# An antibody Fv against a DUF7828 domain

The starting design is an antibody Fv with no reliably modelled position on its target, a DUF7828 domain-containing protein from Enterobacterales. All structures and binding effects described here, however believable, are computed rather than measured.

Target: MKQKPVKNALIMFGSAYLVNAEEISPIFGKFYCFYCTSPMIYVCANESQKEHFVHDLTALTYQAADICPYLMPD

Starting design: VH: QVQLVQSGAEVKKPGSSVKVSCKASGGTLSNFEVSWVRQAPGQGLEWMGGIFRLFGNINYAQKFQGRVTITADESTSTAYMELSSLRSEDTAVYYCARTDENLRFQYFFAIWGQGTMVTVSS VL: DIQMTQSPSTLSASVGDRVTITCRASQSVSSHLAWYQQKPGKAPKLLIYKASSLQSGVPSRFSGSGSGTEFTLTISSLQPDDFATYYCQQALSLPLTFGGGTKVEIK

In silico complex, binder last:
């Protein structure tokens, strides 16, 4: 399973919020994909990419491979 | 505008405990993301721990684990830091600090209490 | 833990000088870095958040730059009110950590 980096993820703070990786600290804790609700991992900026999220490929939701635009078969 | 007002200075004996309060006033903010930061005389700033996220996820710096207890009372908008088994090295100014609404989720301390001097001496 | 190293530890300068303070992180903190000013007997004051964003009410002579592991705070023309100690702080991971401070003194 290959994946594309994601700029935005959901957080739960009373309600669901869509947050940009450049505007949230990973200390907040738990992040989820907007489309498939799978857990996301915060990735620090590097020379080629700004802060972003990637899917936790070990914890994908049941429908992730079918519905998530950021996930691709090998 | 939210302000943080801390309890007054304390003089303590080694081996005792101190409990410092930090009351939020001047606003209706319901977030209780509060950190405690101390500063020994002539020294830098040291994060001790804090309450992060809405429902009291409490984290302590490893150095203070087992000696520090951080609590909050939402009904009075007051946070507390209790440090036990005090030593002379714990002599410091203790600050409470938090982000403001414009910096939510980012853990930059826009609002600070005035500080509480705790002196530990025989 | 992410260690934050400031340099210089002490800096002597005159009113009107351009002052540059550096902060280095032991690993990338992305843009999750703040700068604080502290005067004797007072709480720290937030100057810069998210590496380069100026906090409300802070004079425009203060600016921040950098990302990853290297950051700078610049005072373009030092004023009498700017003699203080400056701290950086990372907000990427727990424990939150501060730099050791840079004291800016009158020359």
């Amino acid at each position: 399973m290959k994946q594309k980096p994601v700029k935005n993820a959901l957080i739960m703070f009373g309600s669901a919020y869509l947050v940009n990786a450049e505007e949230i600290s990973p200390i907040f804790g738990k992040f989820y994909c907007f489309y498939c609700t799978s857990p996301m991992i915060y990735v620090c900026a590097n020379e080629s990419q700004k802060e972003h999220f990637v899917h936790d490929l070990t914890a994908l939701t049941y429908q992730a491979a079918d519905i998530c635009p950021y996930l691709m078969p090998d | 505008q939210v302000q943080l007002v801390q309890s007054g200075a304390e003089v303590k004996k080694p081996g005792s405990s101190v409990k410092v309060s930090c009351k939020a006033s001047g606003g209706t903010l319901s977030n209780f993301e509060v950190s405690w930061v101390r500063q020994a005389p002539g020294q830098g700033l040291e994060w001790m721990g804090g309450i992060f996220r809405l429902f009291g996820n409490i984290n302590y710096a490893q150095k203070f684990q087992g000696r520090v207890t951080i609590t909050a009372d939402e009904s009075t908008s007051t946070a507390y830091m209790e440090l036990s088994s005090l030593r002379s090295e714990d002599t410091a100014v203790y600050y409470c600090a938090r982000t403001d609404e414009n910096l939510r989720f980012q853990y930059f301390f826009a609002i600070w209490g005035q500080g509480t001097m705790v002196t530990v001496s025989s | 833990d992410i260690q934050m190293t400031q340099s210089p530890s002490t800096l002597s300068a005159s009113v009107g000088d351009r002052v540059t303070i550096t902060c280095r992180a032991s690993q990338s903190v992305s843009s999750h870095l703040a700068w604080y000013q502290q005067k004797p007997g007072k709480a720290p004051k937030l100057l810069i958040y998210k590496a380069s964003s100026l906090q409300s009410g802070v004079p425009s002579r203060f600016s921040g730059s950098g990302s990853g592991t290297e950051f700078t705070l610049t005072i373009s023309s030092l004023q009498p009110d700017d003699f203080a100690t400056y701290y950086c702080q990372q907000a990427l991971s727990l424990p939150l950590t501060f730099g050791g401070g840079t004291k800016v003194e009158i020359k």

HC and LC mark the binder's heavy and light chains, and residues without a chain label belong to the target. Numbering is sequential along each chain. Each variant is made from, and compared with, the best design so far, called the template.

## 1. LC L94Y

LC L94, in CDR-L3, has no assignable partners in the unsettled starting complex. With tyrosine, predicted affinity increases, and the variant becomes the template. The new ring rests on I27 in a short target helix, and its broad face probably helps seat the Fv.

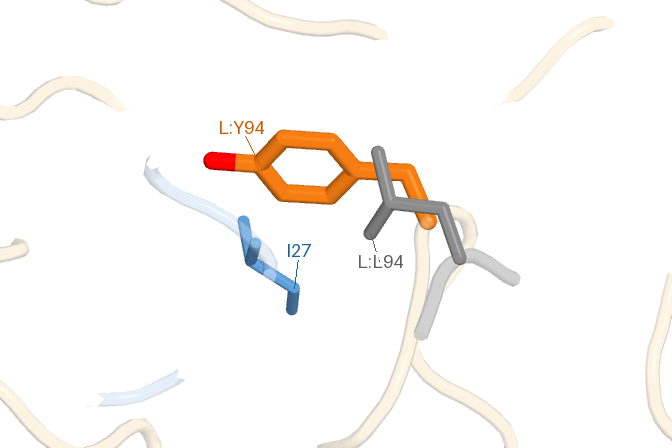
LC L94Y beside target I27, with the old side chain gray, the new one orange and the target blue. Dashes in these pictures mark polar contacts in a single prediction; the description keeps to bonds found in a majority of the models.

## 2. HC Y107F and LC K50T/L92I/L96I

HC Y107 covers S25, I27 and F28, while LC K50 hydrogen-bonds to the E22 backbone and forms a salt bridge with E51. LC L92 meets P26, and LC L96 grazes I27. Predicted binding is about the same, so the template stays.

HC F107 and LC I92 keep the old contacts, but LC T50 and LC I96 make no lasting ones. New packing of HC F52, HC R104 and HC F105 against F13 may offset the lost polar bonds.

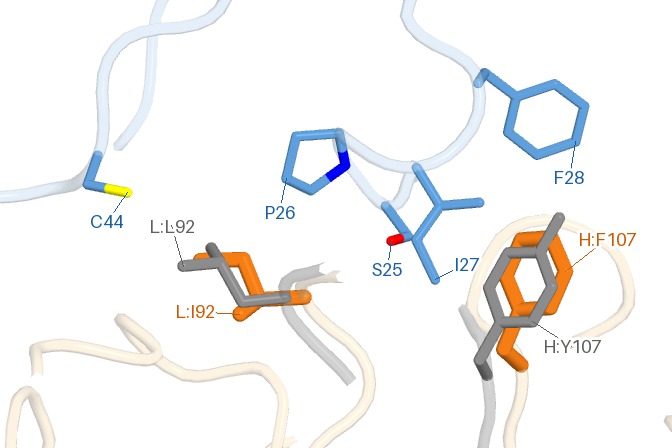
HC Y107F and LC L92I with target S25, P26, I27, F28 and C44.

## 3. HC R53K/G56S

Neither CDR-H2 residue is in sustained contact with the target. The swaps leave predicted affinity essentially level and are not kept. The replacements also find no partner, which probably explains the indifference.

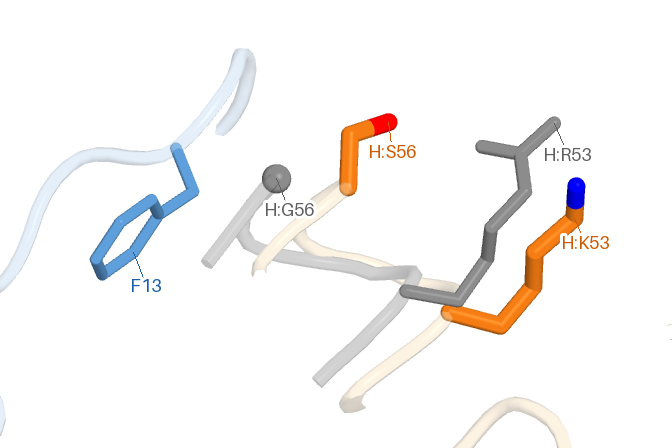
HC R53K/G56S with target F13.

## 4. LC S30A

LC S30, in CDR-L1, lies against the target loop residue C44. Predicted binding hardly changes, and the template stands. Alanine makes the same contact, suggesting that the hydroxyl is dispensable.

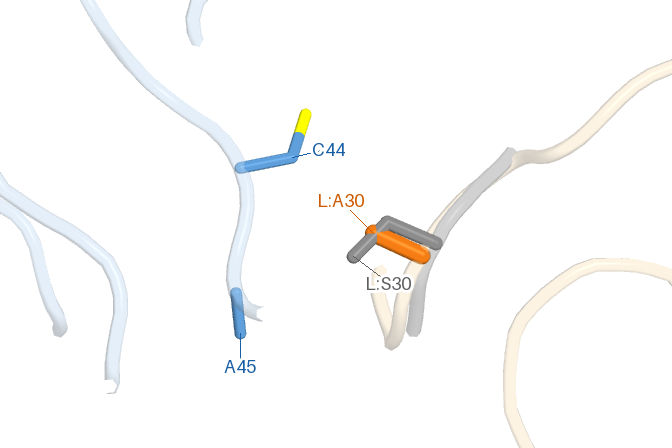
LC S30A with target C44 and A45.

## 5. HC F105S

In CDR-H3, HC F105 sits among I11, I24 and F28 and shares a backbone-to-backbone hydrogen bond with S25. Predicted affinity decreases sharply with serine, and the swap is discarded. The Fv can no longer be placed with confidence. A small polar side chain presumably cannot cover this hydrophobic cluster, which points to the ring as an anchor.

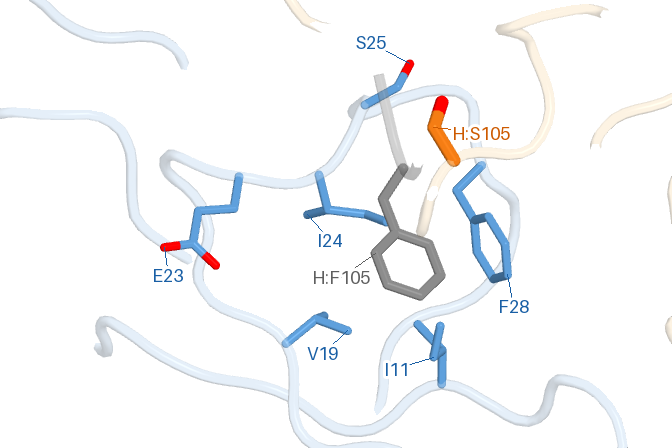
HC F105S with target I11, V19, E23, I24, S25 and F28.

## 6. HC F105W and LC H32W

The phenylalanine among I11, I24 and F28 changes together with LC H32, which touches P26 and hydrogen-bonds to Y42. Predicted binding is much stronger, and both swaps enter the template.

HC W105 retains the old contacts, including the S25 bond, and extends to F13 and Y17. LC W32 gives up the Y42 bond but spans I24, S25 and P26. Elsewhere, HC F52 reaches F13, and LC L92 forms a main-chain hydrogen bond with I27. The larger rings probably bury more nonpolar surface, though their contributions cannot be separated.

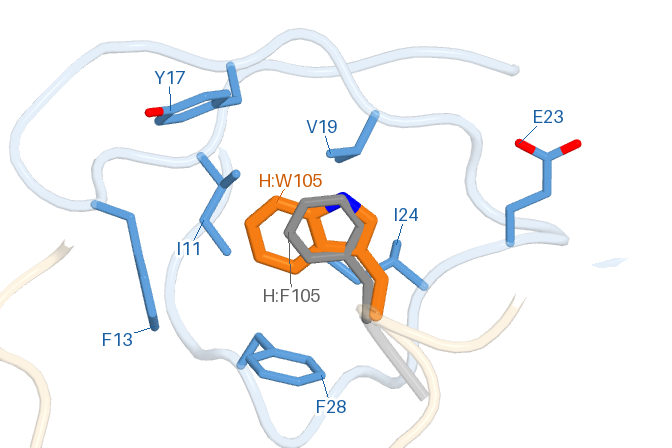
HC F105W with target I11, F13, Y17, V19, E23, I24 and F28.

## 7. HC N57V and LC L96R

HC N57 leans on F13 from CDR-H2, and LC L96 brushes I27. A large decrease in predicted affinity follows, leaving the template in place. No dependable binding arrangement remains. Arginine may bring an unpaired charge near hydrophobic I27, or branched valine may fit poorly beside F13, but neither swap is tested alone.

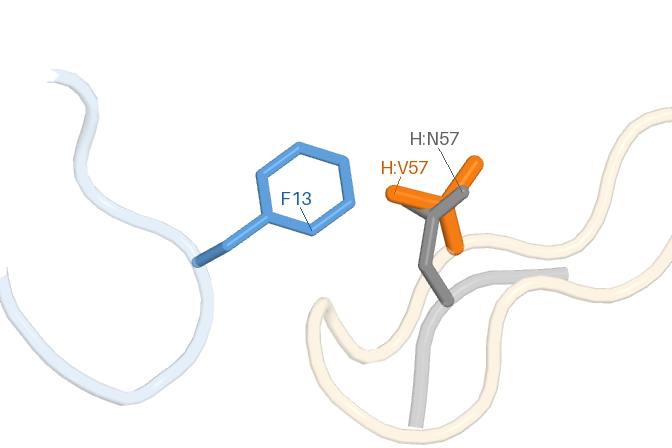
HC N57V near target F13, with the variant laid onto the template's pose.

## 8. HC F55L/W105E and LC K50R/L92I

HC F55 contacts F13 and Y17, and HC W105 fills the hydrophobic cluster. LC K50 bonds to E22 and E51, while LC L92 meets P26 and the I27 backbone. Predicted binding is far weaker, and none of the swaps is kept.

The Fv shifts, bringing HC L103 to F13 and HC Q106 onto F28. HC E105 has no stable partner, HC L55 only skims M12, LC R50 lacks the salt bridge, and LC I92 lacks the backbone bond. Replacing the anchor ring with a carboxylate is a likely cause, in keeping with variant 5, although the other swaps may contribute.

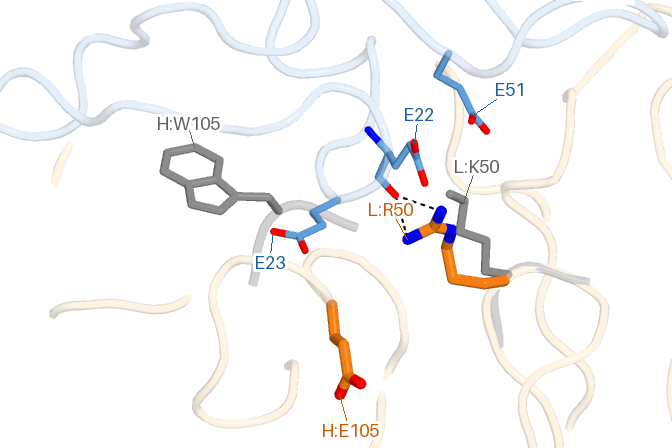
HC W105E and LC K50R with target E22, E23 and E51, the old binder laid onto the new pose.

## 9. HC F32Y/F52A/F55K/Q106T

HC F32 has no regular partner, HC F52 touches F13, and HC F55 touches F13 and Y17. HC Q106 lightly contacts E22, E23 and F28. Predicted affinity increases, and all four swaps pass into the template.

HC A52 still meets F13, HC Y32 and HC K55 hold no steady contacts, and HC T106 grazes E23, S25 and F28. HC E33 now lies against F28, while the bond between LC L92 and I27 disappears. These contacts do not clearly explain the gain.

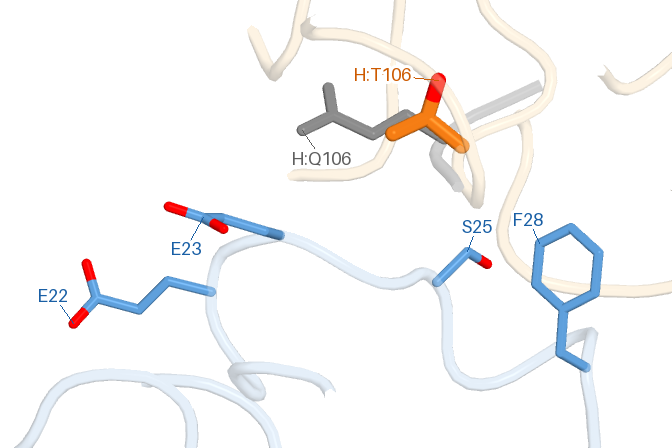
HC Q106T with target E22, E23, S25 and F28.

## 10. HC A52P/T106S/Y107L and LC S30Q

HC A52 adjoins F13, HC T106 skims E23, S25 and F28, HC Y107 covers I27 and F28, and LC S30 meets C44. The variant is predicted to bind much more weakly and is dropped.

Each replacement keeps the same partners, although HC N57 loses F13. That leaves so large an effect mostly unexplained. Proline may distort CDR-H2, or leucine may cover the helix less well than a ring.

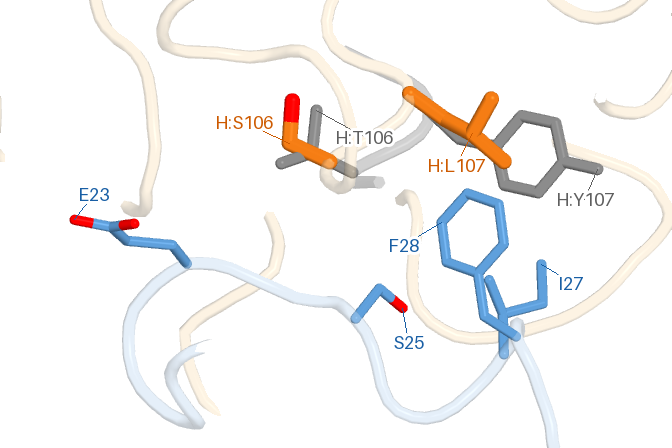
HC T106S/Y107L with target E23, S25, I27 and F28.

## 11. HC N57E

The neutral HC N57 rests against F13. With glutamate, predicted affinity decreases, so asparagine stays. HC E57 disengages and HC E33 loses F28, though HC L54 picks up F13. A charged carboxylate probably prefers water to the aromatic surface that an amide tolerates.

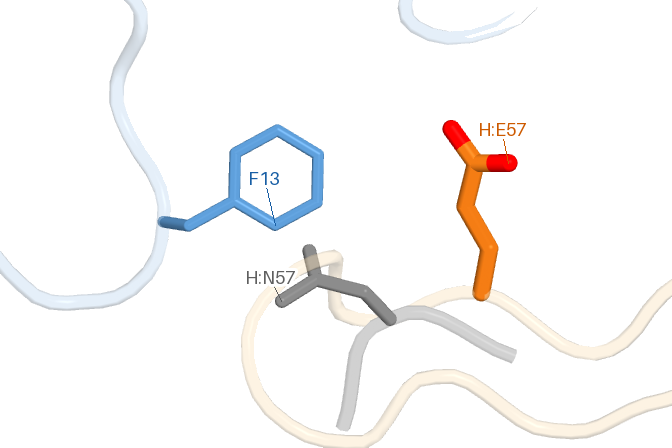
HC N57E with target F13.

## 12. HC T106L/Y107F and LC W32A/A91L

HC T106 brushes E23, S25 and F28, and HC Y107 lies over I27 and F28. LC W32 spans I24 to P26, and the LC A91 backbone hydrogen-bonds to S25. Predicted affinity decreases steeply, and the template is retained.

In the shifted complex, LC A32 loses contact and LC L91 only grazes S25 and I27, without the bond. HC L106 meets E23 and I24 and HC F107 adds S25, but HC E33 and HC N57 lose their partners. Removing the indole and crowding LC position 91 are both plausible causes.

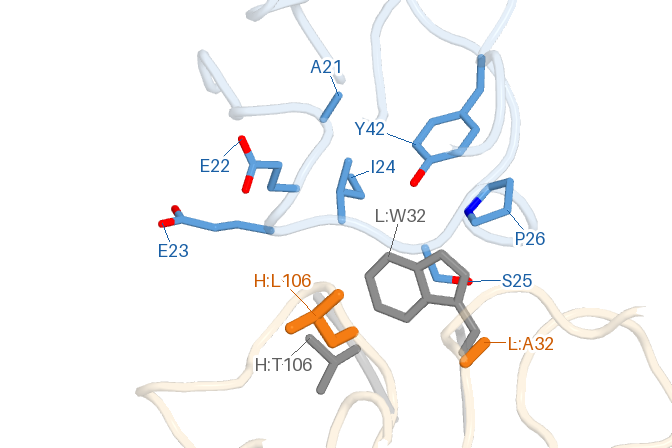
LC W32A and HC T106L with target A21 through P26 and Y42.

## 13. HC E33V

HC E33, in CDR-H1, sits against F28. Predicted binding is weaker with valine, which is not adopted. Valine still touches F28, so the contacts offer no clear reason.

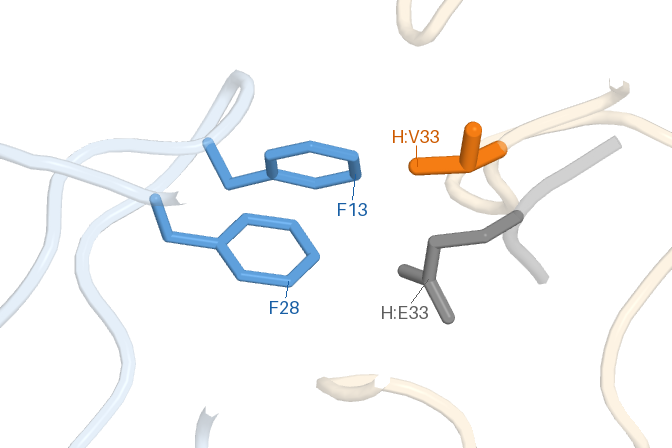
HC E33V with target F13 and F28.

## 14. HC E33V and LC A91S

The same swap beside F28 is now paired with one at LC A91, whose backbone bonds to S25. Predicted affinity roughly matches that of the template, which stays.

LC S91 preserves the bond, HC V33 touches both F13 and F28, and HC R104 gains packing and a hydrogen bond with Y17. Comparison with variant 13 suggests that serine offsets the cost of valine, perhaps through a small adjustment across the interface.

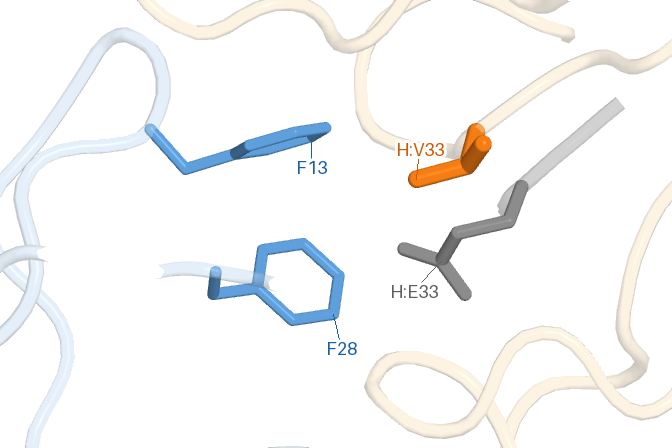
HC E33V in the paired variant, with target F13 and F28.

## 15. LC A91V/S93G

In CDR-L3, LC A91 supplies its backbone bond to S25, and LC S93 just reaches I27. The pair weakens predicted binding and is set aside. Both contacts survive, leaving the cause uncertain. Valine may crowd a site that accepts alanine or serine, or glycine may loosen the loop.

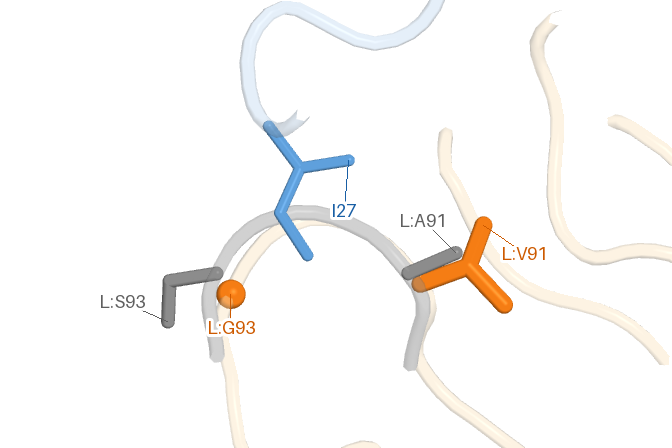
LC A91V/S93G with target I27.

## 16. HC N57G/W105G/T106P and LC S31E

HC N57 contacts F13, and HC W105 engages I11, F13, Y17, V19, I24, F28 and the S25 backbone. HC T106 skims E23, S25 and F28, and LC S31 grazes E51. Predicted binding becomes far weaker, and the template is unchanged.

The Fv has no credible placement. Loss of the anchor ring could suffice, but proline may also strain CDR-H3, and the new glutamate may repel E51.

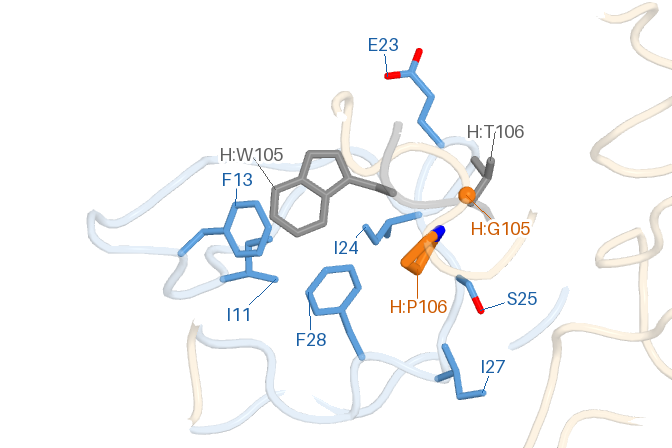
HC W105G/T106P with target I11, F13, E23, I24, S25, I27 and F28.

## 17. LC S30P/S31G

LC S30 lies on C44, and LC S31 makes glancing contact with E51. There is no appreciable change in predicted affinity, and the swaps are not carried forward. LC P30 keeps C44, LC G31 has no lasting partner, and HC R53 gains a hydrogen bond to Y17. As in variant 4, this stretch of CDR-L1 appears permissive.

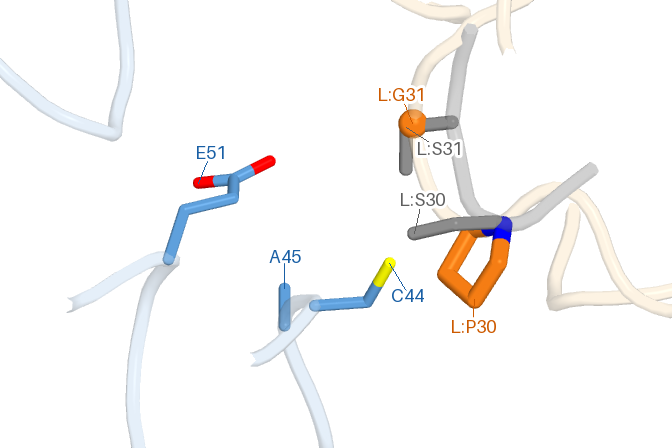
LC S30P/S31G with target C44, A45 and E51.

## The resulting design

The best design overall is variant 9, which carries HC F32Y/F52A/F55K/F105W/Q106T and LC H32W/L94Y. Its predicted binding is much stronger than that of the start, and its interface is modelled with moderate confidence.

Final design: VH: QVQLVQSGAEVKKPGSSVKVSCKASGGTLSNYEVSWVRQAPGQGLEWMGGIARLKGNINYAQKFQGRVTITADESTSTAYMELSSLRSEDTAVYYCARTDENLRWTYFFAIWGQGTMVTVSS VL: DIQMTQSPSTLSASVGDRVTITCRASQSVSSWLAWYQQKPGKAPKLLIYKASSLQSGVPSRFSGSGSGTEFTLTISSLQPDDFATYYCQQALSYPLTFGGGTKVEIK

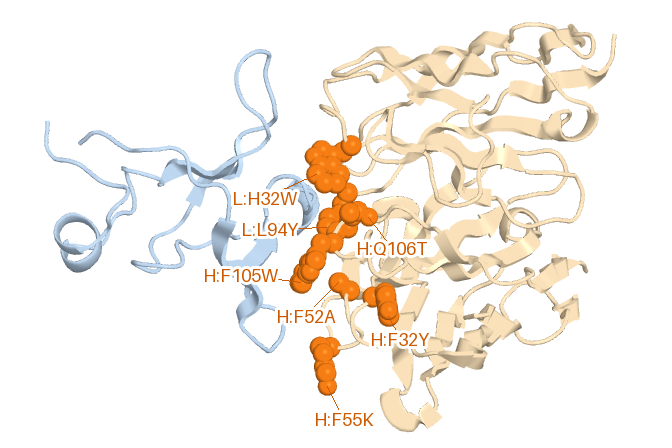
The final complex, with the target pale blue, the binder pale orange and side chains that differ from the start as orange spheres.

## What this target asks of a binder

Above all, the predictions favor a large aromatic residue at HC 105, where tryptophan covers I11, F13, Y17, V19, I24 and F28 and pairs with the S25 backbone. They also favor rings around the short helix: LC W32 over I24 to P26, LC Y94 on I27, and tyrosine or possibly phenylalanine at HC 107 on I27 and F28.

Around this core, the favored design places neutral HC N57 and small HC A52 against F13, HC R53 on Y17, HC E33 on F28 and aliphatic LC L92 on P26. A small residue at LC 91 bonds to S25 through its backbone. LC K50 pairs with E51 but may be replaceable, and LC 30 and LC 31 tolerate some variation.

The predictions argue against small or charged residues at HC 105, glutamate at HC 57, and valine at HC 33 on its own. Less certainly, because these swaps come only in combinations, they disfavor removing the ring at LC 32 or HC 107, adding bulk at LC 91, placing arginine at LC 96, and introducing proline at HC 52 or HC 106.